Designing an antibody Fv against phosphoenolpyruvate synthase regulatory protein

This site on the Lactococcus phosphoenolpyruvate synthase regulatory protein sets a hydrophobic helix face beside two glutamates and the edge of a strand. A binder must cover the nonpolar surface while finding partners for the charges and backbone groups it screens from water. All structures and binding outcomes here come from computation rather than experiment.

Target sequence: MIISVFSYLRSASHQRTLNQTYFNRVAAIEFAVRYDDGKDPRGFKDADLVLLGISRTSKTPLSMYLANHNLKVANLPLLPEIPVPKEIYDVPKNKLIGLTTTISKLTDIRNNRLQALGLPEGSNYASIARIQGEINYANTIFEVLECPVINVDNRSIEEIAMLIQKKIRSSSSASFFSIPDIQMEVCLIT

Starting Fv: VH: EVQLQQSGPGLVKPSQTLSLTCAISGDSISNSLSNWNWIRQSPSRGLEWLGRTFALYPEYNDYAVSVKSRITINPDTSKNQFSLQLNSVTPEDTAVYYCARGSMEIIGGFRVVGMDVWGQGTMVTVSS VL: QAVVTQPASVSGSPGQSITISCTGTSSDIGYGNSVSWYQQHPGKAPKLIIYEVSLRPSGISYRFSGSKSGNTASLTISGLQAEDEANYYCSSRKGKYSFGGGTKVTVL

A model of the two together, with the target as the first chain:
Amino acid sequence: MIISVFSYLRSASHQRTLNQTYFNRVAAIEFAVRYDDGKDPRGFKDADLVLLGISRTSKTPLSMYLANHNLKVANLPLLPEIPVPKEIYDVPKNKLIGLTTTISKLTDIRNNRLQALGLPEGSNYASIARIQGEINYANTIFEVLECPVINVDNRSIEEIAMLIQKKIRSSSSASFFSIPDIQMEVCLIT
Amino acid sequence: EVQLQQSGPGLVKPSQTLSLTCAISGDSISNSLSNWNWIRQSPSRGLEWLGRTFALYPEYNDYAVSVKSRITINPDTSKNQFSLQLNSVTPEDTAVYYCARGSMEIIGGFRVVGMDVWGQGTMVTVSS
Amino acid sequence: QAVVTQPASVSGSPGQSITISCTGTSSDIGYGNSVSWYQQHPGKAPKLIIYEVSLRPSGISYRFSGSKSGNTASLTISGLQAEDEANYYCSSRKGKYSFGGGTKVTVL
């Protein structure tokens, strides 16, 4: 995991020569690894951003990309059998991002595979029902937490990261600032 | 077309339970992109949100602090409707009661759209 | 829960633009809080006209626009018409919904 994520981020890290910038990125990457996959929800309070979603939403690669941009990112997988940890309710809404995918795309892929194999359409309905239940649960949690949600379909990690930064900056007077700058606020959205 | 049709008595005596029902057509109460709300309106308090239910996950129901000790909102998935019960009413609970759908827009990611479909309203008077 | 404040009334002449304010704290109007506006004519249910600060549902006239600056959201009605005479409510969502006290718009 760490090796593949490190390869993913290598181009950004090799372009840096500032000692403080490197230390901040290393700390952000270590944070993202430590608090990946909901391992320790106590890390949510220290995060710059918490990503939520079901497993098919690219949370881990995205968190490593954002860590290379000096954001401490924690992940929370959403599963109907596991209640969301209490610590998530203490995270300010401007630090929460939900990630979603469409059920129709997943259903089309499964139906095409069943047709290609000559199997009855009912052969995998339990798996389809499970995926639908996971999406329904995630939608409910996104509504409960009132977090912004980004659809990850047909988007690169870079595009999703840009949408996240735009949403965070646009909704907060206390935006996520670059580390070395004199404090400037992104004032308003039109 | 989504429509919400309210039913229930318009007169309730003090200390009794106010009970209203909202029937849904054109949408499913189990739609995970929707939540189901009760709101009331009186001249003294204006519009006041009372609470909401999520039909598939009622453990996440939420209620306004002002009525939390007296309110229950129950989904009924088999009838595609949800109900309001408000216990121990007083004349200060006299209001027009509305049910409403809260929905999220899917295109371009989730957005909170507020309450986009409302029932017709039920005038409820609390008096002896 | 959020607490938001509106003026009691605003008036304007046909063809003018008017603005209704909705003021709260940074936690009431800040990031992640959905700000919406509702129009209510007498005897009718409220109607959603603006959501997410500035977006219009399908079928809502472009004469209605929303914006936010600091802790204040604003509804602007341009080209004021007689049918715009109604009560207007802002709403903020902070877990729970909260409504402003409403603003009566009078067309002179």
């Amino acid at each position: 995991m760490i090796i593949s994520v490190f390869s993913y981020l290598r181009s950004a890290s090799h372009q840096r020569t500032l000692n403080q910038t490197y230390f901040n990125r290393v700390a952000a990457i270590e944070f993202a690894v430590r608090y990946d996959d909901g391992k320790d929800p106590r890390g949510f309070k220290d995060a710059d951003l918490v990503l939520l979603g079901i497993s098919r939403t690219s949370k881990t690669p995205l968190s490593m990309y954002l860590a290379n941009h000096n954001l401490k990112v924690a992940n929370l997988p959403l599963l109907p059998e596991i209640p969301v940890p209490k610590e998530i309710y203490d995270v300010p809404k401007n630090k929460l991002i939900g990630l979603t995918t469409t059920i129709s795309k997943l259903t089309d892929i499964r139906n095409n595979r069943l047709q290609a194999l000559g199997l009855p359409e009912g052969s995998n309905y339990a798996s389809i029902a499970r995926i639908q239940g996971e999406i329904n649960y995630a939608n409910t949690i996104f509504e409960v937490l009132e977090c912004p949600v980004i659809n990850v379909d047909n988007r690169s990690i870079e595009e999703i990261a840009m949408l996240i930064q735009k949403k965070i900056r646009s909704s907060s007077s206390a935006s996520f600032f670059s580390i070395p700058d004199i404090q400037m606020e992104v004032c308003l959205i039109t | 077309e989504v429509q919400l049709q309210q039913s229930g008595p318009g007169l309730v005596k003090p200390s009794q339970t106010l009970s209203l029902t909202c029937a849904i057509s054109g949408d499913s109460i189990s739609n995970s992109l929707s939540n189901w709300n009760w709101i009331r309106q009186s001249p003294s308090r204006g519009l006041e949100w009372l609470g909401r239910t999520f039909a598939l996950y009622p453990e996440y129901n939420d209620y306004a602090v002002s009525v939390k000790s007296r309110i229950t909102i129950n989904p009924d998935t088999s009838k595609n409707q949800f109900s309001l019960q408000l216990n121990s009413v007083t004349p200060e609970d006299t209001a027009v009661y509305y049910c409403a759908r809260g929905s999220m827009e899917i295109i371009g990611g989730f957005r909170v759209v507020g309450m986009d479909v409302w029932g017709q309203g039920t005038m409820v008077t609390v008096s002896s | 829960q959020a607490v938001v404040t509106q003026p009691a009334s605003v008036s304007g002449s046909p063809g003018q633009s008017i603005t209704i304010s909705c003021t709260g704290t940074s936690s009431d109007i800040g990031y992640g809080n959905s700000v919406s506006w509702y129009q209510q004519h007498p005897g009718k249910a409220p109607k959603l006209i603006i959501y997410e600060v500035s977006l219009r549902p399908s079928g809502i006239s472009y004469r209605f626009s929303g914006s936010k600056s600091g802790n204040t959201a604003s509804l602007t009605i341009s080209g004021l018409q007689a049918e715009d005479e109604a009560n207007y409510y802002c709403s903020s969502r902070k877990g729970k919904y909260s409504f402003g006290g409403g603003t009566k718009v009078t067309v002179l």

Numbering is sequential along each chain, not by an antibody scheme. Binder residues are labelled VH or VL, and all others are the target's. At the start, VH Phe54, VH Tyr57 and VH Tyr60 cover the helix from Tyr137 to Val144, VH Phe110 pairs with the backbone of Val149, and VL meets Lys93 and Glu146. Each round makes replacements in the incumbent, the best design so far.

1. In silico, VH F54Y with VL Y31F/R93S should sharply lower affinity. In the incumbent, VH Phe54 rests on Thr140, Glu143 and Val144, VL Tyr31 leans on Lys93, and VL Arg93 forms a salt bridge with Glu146. Serine cannot keep that ion pair, a plausible cost, but the variant has no reliable pose from which to assign blame. The starting design stays.

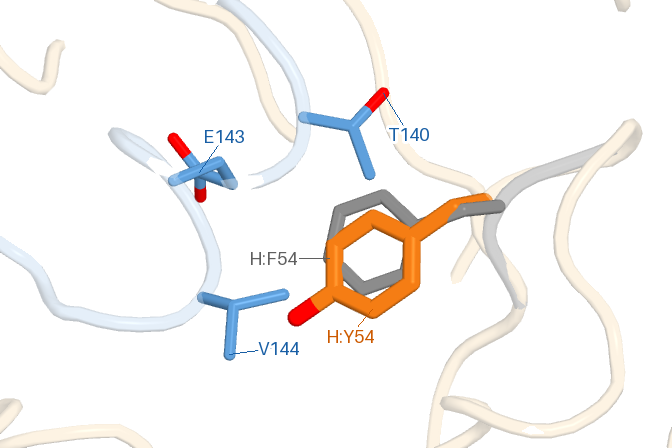
VH F54Y is laid onto the earlier pose by Thr140, Glu143 and Val144, with the old side chain gray, the new one orange and target residues blue. Dashes in these pictures mark polar contacts in a single prediction; the text counts only contacts that most of the models share.

2. Modeling suggests that, upon VH Y60F/G109S with VL Y31H, the binder roughly retains its affinity. VH Phe60 gives up the hydrogen bond to Tyr137 but still covers Ile141 and Val144, so the ring seems to matter more than the hydroxyl. VH Ser109 remains peripheral, and VL His31 leaves Lys93 as the pose shifts. Nothing is carried forward.

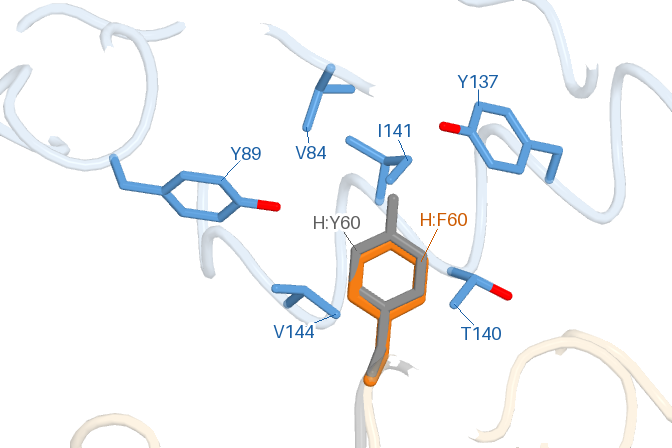
VH Y60F is shown with Tyr137, Thr140, Ile141 and Val144.

3. Benchmarked against the incumbent, the variant with VH S32D and VL G95L ranks far lower for predicted binding. VH Ser32 hydrogen-bonds to Asn136 and Asn139, and the backbone of VL Gly95 to Glu146. Aspartate brings negative charge toward an acidic helix, and leucine may crowd a close backbone approach. Either could explain why no dependable pose emerges, and both are dropped.

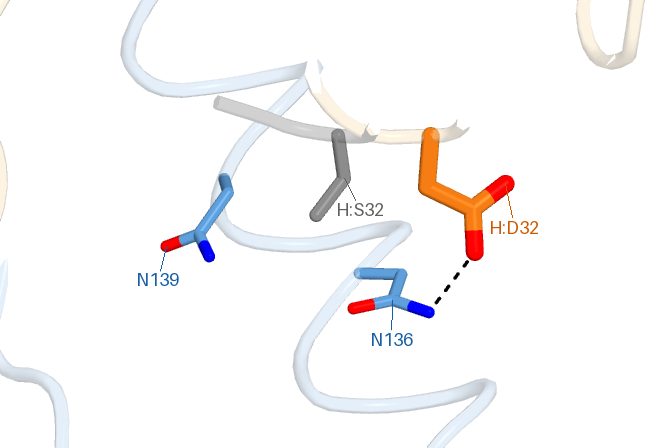
VH S32D is shown with Asn136 and Asn139.

4. In silico, VH S30T with VL G32Y should raise affinity. VL Gly32 only grazes Ser171, whereas the tyrosine lies against Glu146 and hydrogen-bonds to its backbone. The pose shifts, and Glu143 exchanges a hydrogen bond from VH Asn35 for a salt bridge with VH Arg52. VH position 30 makes no lasting contact either way, so the tyrosine is the likelier contributor, though it is not tested alone. Both replacements enter the incumbent.

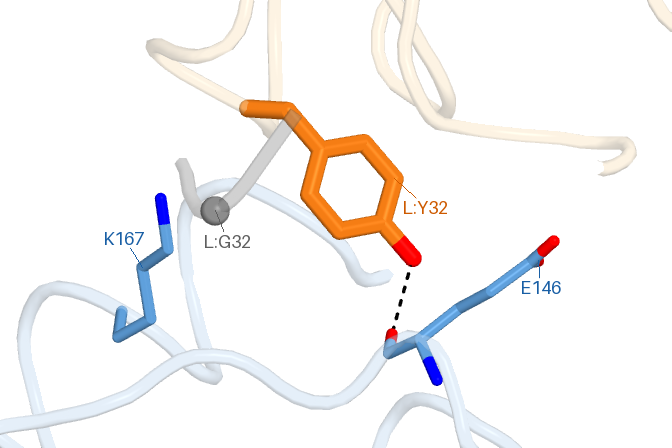
VL G32Y is shown with Glu146 and Lys167, the old binder laid onto the new pose.

5. Modeling suggests that, upon VH F54D/Y60S with VL Y97F, the binder loses much of its affinity. The two VH rings cover Val84, Tyr137, Thr140, Ile141 and Val144, while VL Tyr97 merely brushes Glu143. Small polar residues would uncover this patch, and aspartate would face the like charge of Glu143. No credible pose is found, and the incumbent stands.

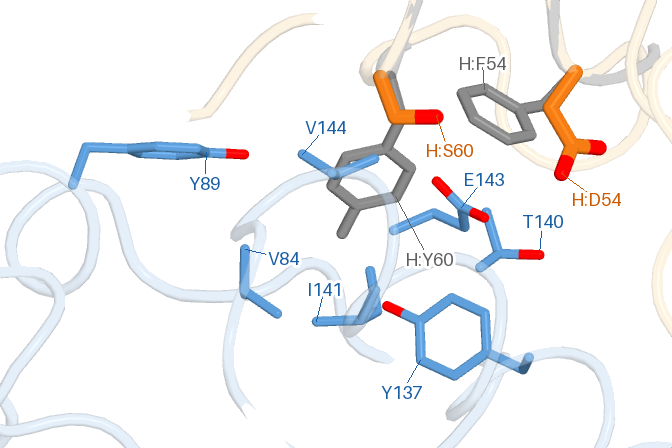
VH F54D/Y60S is laid onto the earlier pose by Val84, Tyr137, Thr140, Ile141, Glu143 and Val144.

6. Benchmarked against the incumbent, VL K94A/K96G ranks higher for predicted binding. Local contacts hardly change: VL position 94 still skims Glu146, and VL position 96 keeps its backbone hydrogen bond to that residue. Nearby, VL Arg93 moves a hydrogen bond from the backbone of Cys147 to that of Glu143. The contacts do not clearly explain the gain, though shorter side chains may let the loop settle. Both replacements are kept.

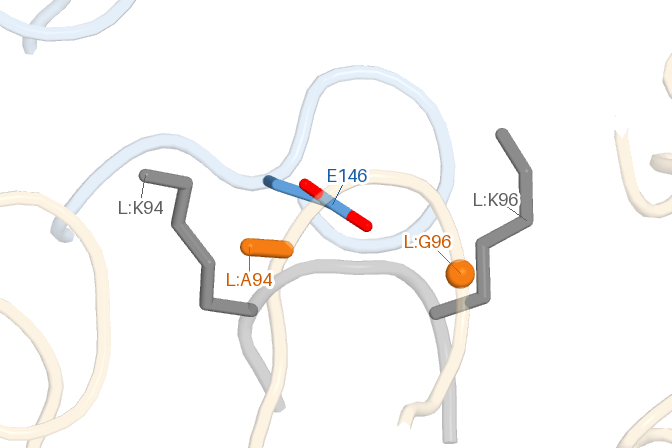
VL K94A/K96G is shown with Glu146.

7. In silico, VH R52H/F54H should greatly lower affinity. VH Arg52 holds Glu143 by both side chain and backbone, and VH Phe54 covers the adjoining helix surface. Neither histidine keeps a stable contact, and the binder takes a different pose. Histidine is probably too short and too seldom charged to replace arginine, and it is more polar than phenylalanine. The pair is discarded.

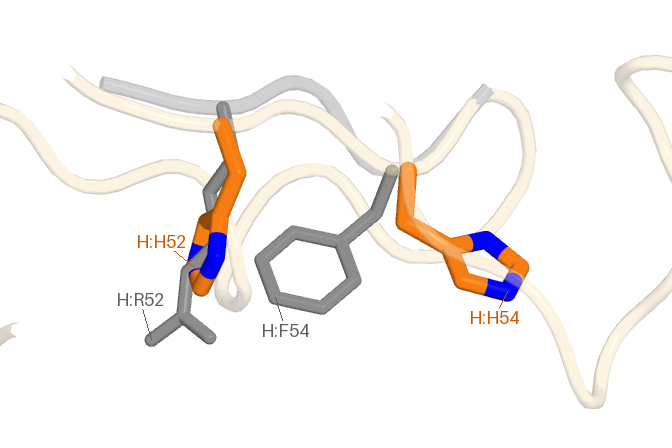
VH R52H/F54H is shown with the old binder laid onto the new pose and no target residue close enough to draw.

8. Modeling suggests that, upon VH F110W with VL G30L/Y97R, the binder loses affinity. VH Trp110 keeps the packing on Asn139, Phe142 and Val149, and VL Leu30 finds no partner. VL position 97 trades a hydrogen bond to Glu143 for a salt bridge with Glu146, and VH Arg52 also switches to Glu146 as the pose shifts. Drawing partners away from Glu143 may be the cost. The incumbent remains.

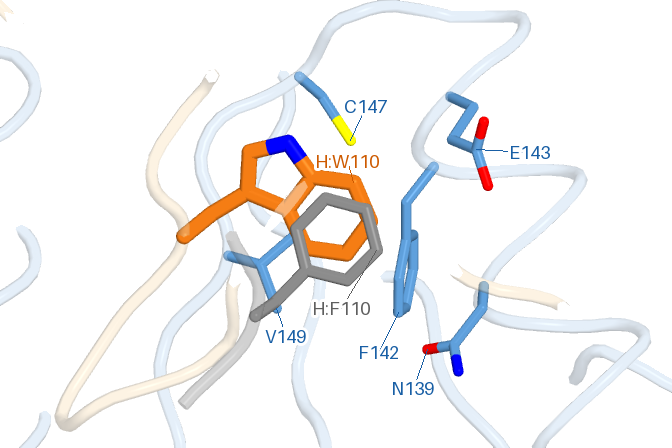
VH F110W is shown with Asn139, Phe142, Glu143, Cys147 and Val149.

9. Benchmarked against the incumbent, VH Y57S/Y60P ranks far lower for predicted binding. VH Tyr57 lies on Tyr137 and Thr140, and VH Tyr60 spans Val84, Tyr137, Ile141 and Val144. Removing both rings presumably strips away much of the nonpolar contact, and proline may also distort the backbone. The variant cannot be placed reliably and is set aside.

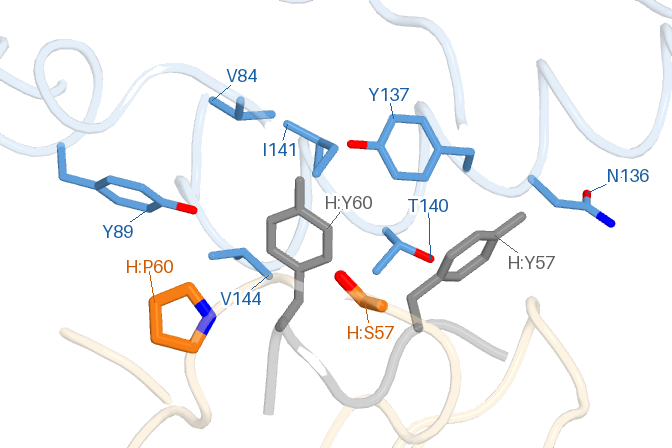
VH Y57S/Y60P is shown with Val84, Tyr137, Thr140, Ile141 and Val144.

10. In silico, VH R52I with VL Y32H should lower affinity steeply. Isoleucine cannot keep the arginine's salt bridge to Glu143, and VL His32 leaves Glu146 for a faint touch on Ser171. In the shifted pose VH Asn35 and VL Arg93 pick up these glutamates, apparently without making up the loss, and VL Tyr31 lets go of Pro148 and Lys167. Neither replacement is kept.

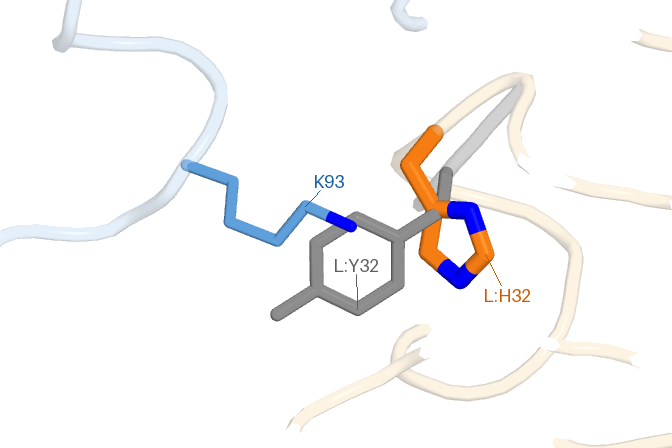
VL Y32H is shown with Lys93, the old binder laid onto the new pose.

11. Modeling suggests that, upon VH I106F with VL Y32G/A94G, affinity falls a long way. VH Phe106 gains packing on Ile135, and the backbones of VL Gly32 and VL Gly94 bond to Lys167 and Glu146, respectively. However, the grip of VL Tyr32 on Glu146 is gone, which may outweigh these additions and would agree with round 4. The incumbent holds.

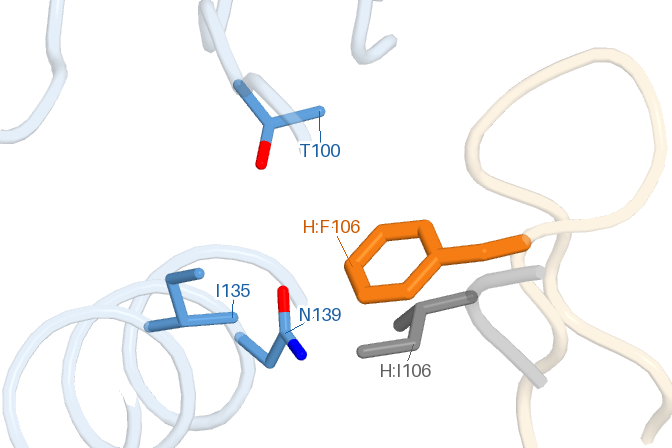
VH I106F is shown with Thr100, Ile135 and Asn139.

12. Benchmarked against the incumbent, VH G102A/G114R ranks higher for predicted binding. Neither position steadily touches the target before or after, so the effect appears indirect, perhaps because replacing flexible glycines restrains CDR-H3. As the pose shifts, the backbones of VH Thr30 and VH Ser32 bond to Asn136 and Asn139, respectively, while VH Tyr57 leaves Thr140. This variant becomes the incumbent.

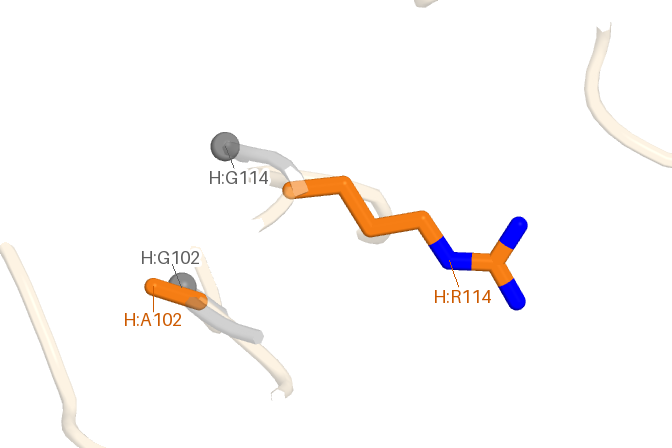
VH G102A/G114R is shown with the old binder laid onto the new pose and no target residue close enough to draw.

13. In silico, VH F54M/G108A with VL G96T should cut affinity severely. VH Met54 still meets Thr140 and Glu143 but misses Val144, VL Thr96 loses the backbone bond to Glu146, and VH Ala108 now meets Glu185. The shifted pose also costs VH Arg52 its bond to the Glu143 backbone. A flexible chain may cover the helix less well than a ring, but the causes cannot be separated. All three are dropped.

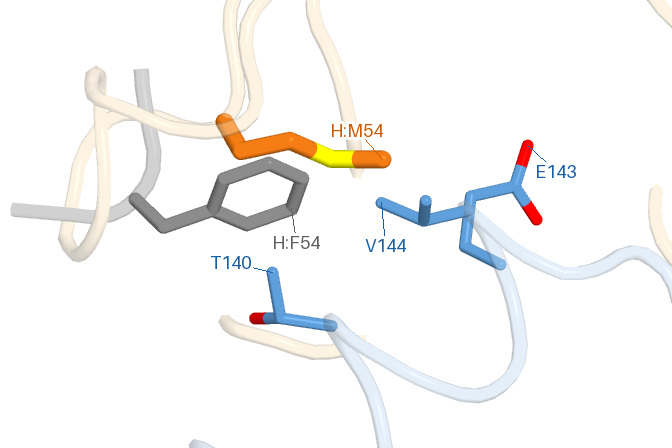
VH F54M is shown with Thr140, Glu143 and Val144.

14. Modeling suggests that, upon VH L33N with VL G96K, the binder keeps about the same affinity. VH position 33 only grazes Asn139 with either side chain. The backbone bonds from VL positions 95 and 96 to Glu146 both lapse, and the contacts do not explain why this costs so little. The incumbent is unchanged.

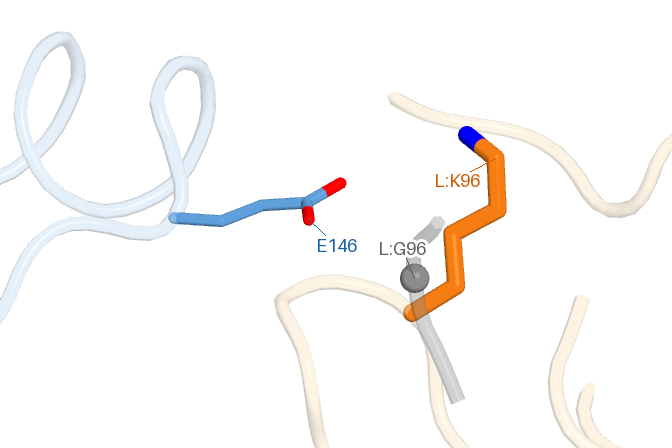
VL G96K is shown with Glu146.

15. Benchmarked against the incumbent, VH N35T with VL G96K ranks about equally for predicted binding. VH Thr35 gives up only a marginal contact with Glu143, and the same two VL backbone bonds to Glu146 disappear. Those bonds seem dispensable in this background, unless the nearby positive charge compensates. Neither replacement is adopted.

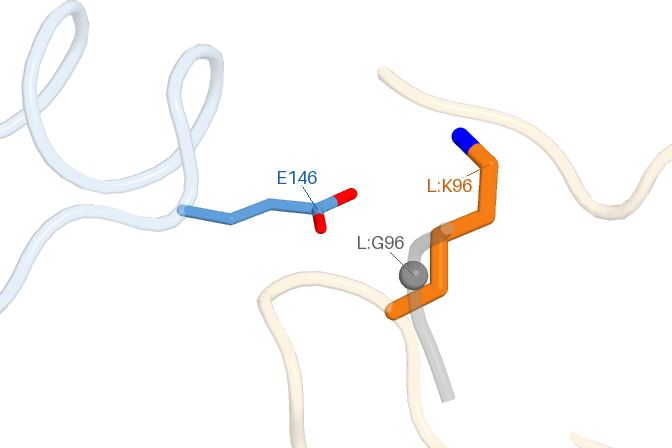
VL G96K is shown beside Glu146.

16. In silico, VH R111L/V113Y with VL A94P should raise affinity. VH Leu111 surrenders the arginine's salt bridge to Glu143 but keeps the backbone pairing with Val149 and adds packing on Thr100. Two glancing contacts become fuller ones, with VH Tyr113 against Glu143 and VL Pro94 against Lys93, and VL Arg93 gains a salt bridge to Glu146. The lost charge is plausibly affordable because VH Arg52 and VL Arg93 both pair with Glu143. All three replacements are carried forward.

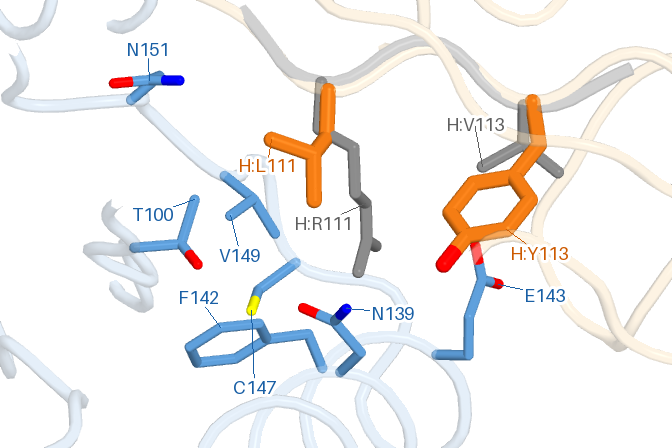
VH R111L/V113Y is shown with Thr100, Phe142, Glu143, Val149 and Asn151.

17. Modeling suggests that, upon VL Y32F/G96K, the binder loses a great deal of affinity. Lacking the hydroxyl, VL Phe32 no longer bonds to the Glu146 backbone and lies on Lys93 and Pro148 instead, while VL Lys96 keeps its backbone bond. Because rounds 14 and 15 tolerate this lysine, the missing hydroxyl is the likelier cause, although the background now differs. The incumbent stays.

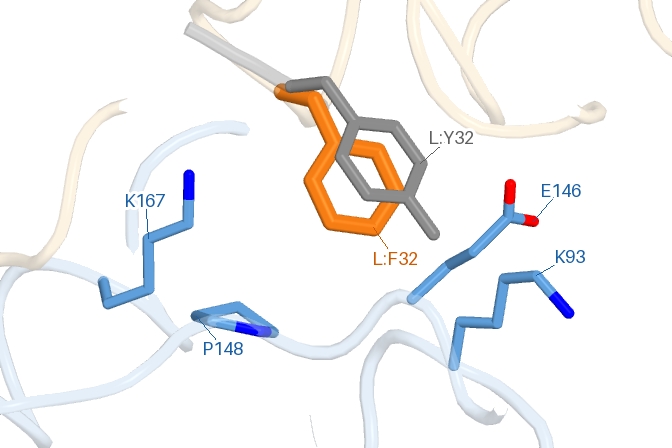
VL Y32F is shown with Lys93, Glu146, Pro148 and Lys167.

The best design overall comes from round 16 and carries VH S30T/G102A/R111L/V113Y/G114R with VL G32Y/K94P/K96G. Its predicted binding is far better than that of the start, and its interface is modeled with confidence.

Final Fv: VH: EVQLQQSGPGLVKPSQTLSLTCAISGDSITNSLSNWNWIRQSPSRGLEWLGRTFALYPEYNDYAVSVKSRITINPDTSKNQFSLQLNSVTPEDTAVYYCARASMEIIGGFLVYRMDVWGQGTMVTVSS VL: QAVVTQPASVSGSPGQSITISCTGTSSDIGYYNSVSWYQQHPGKAPKLIIYEVSLRPSGISYRFSGSKSGNTASLTISGLQAEDEANYYCSSRPGGYSFGGGTKVTVL

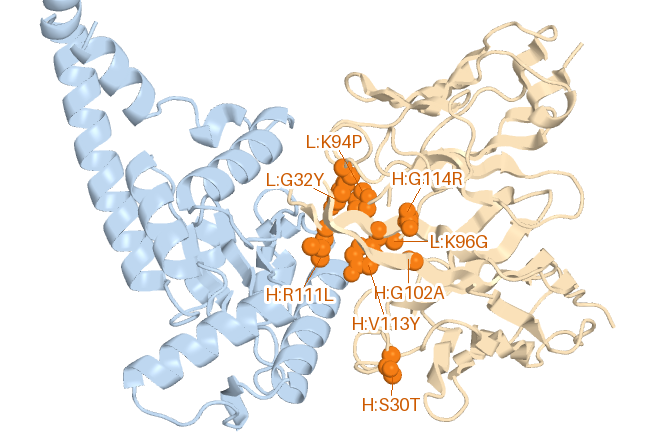
The whole final complex shows the target in pale blue and the binder in pale orange, with side chains that differ from the start as orange spheres.

On the target helix from Tyr137 to Val144, the predictions favor aromatic cover from VH Phe54, VH Tyr57 and VH Tyr60, with phenylalanine apparently acceptable at the last. At the acidic patch, they favor long positive side chains, VH Arg52 for Glu143 and VL Arg93 for both glutamates, together with VL Tyr32 bonding to the Glu146 backbone. Along the strand, they favor backbone pairing by VH Gly109 and VH Leu111, flanked by packing from VH Phe110, VH Tyr113 and VL Tyr31. Loop residues outside the interface, such as VH Ala102 and VH Arg114, may help jointly.

The predictions disfavor small or polar residues in place of the CDR-H2 rings, removal of VH Arg52 or VL Arg93, and glycine, histidine or phenylalanine at VL position 32. Each of these replacements comes with others, so the warnings are inferences, firmest where several rounds agree.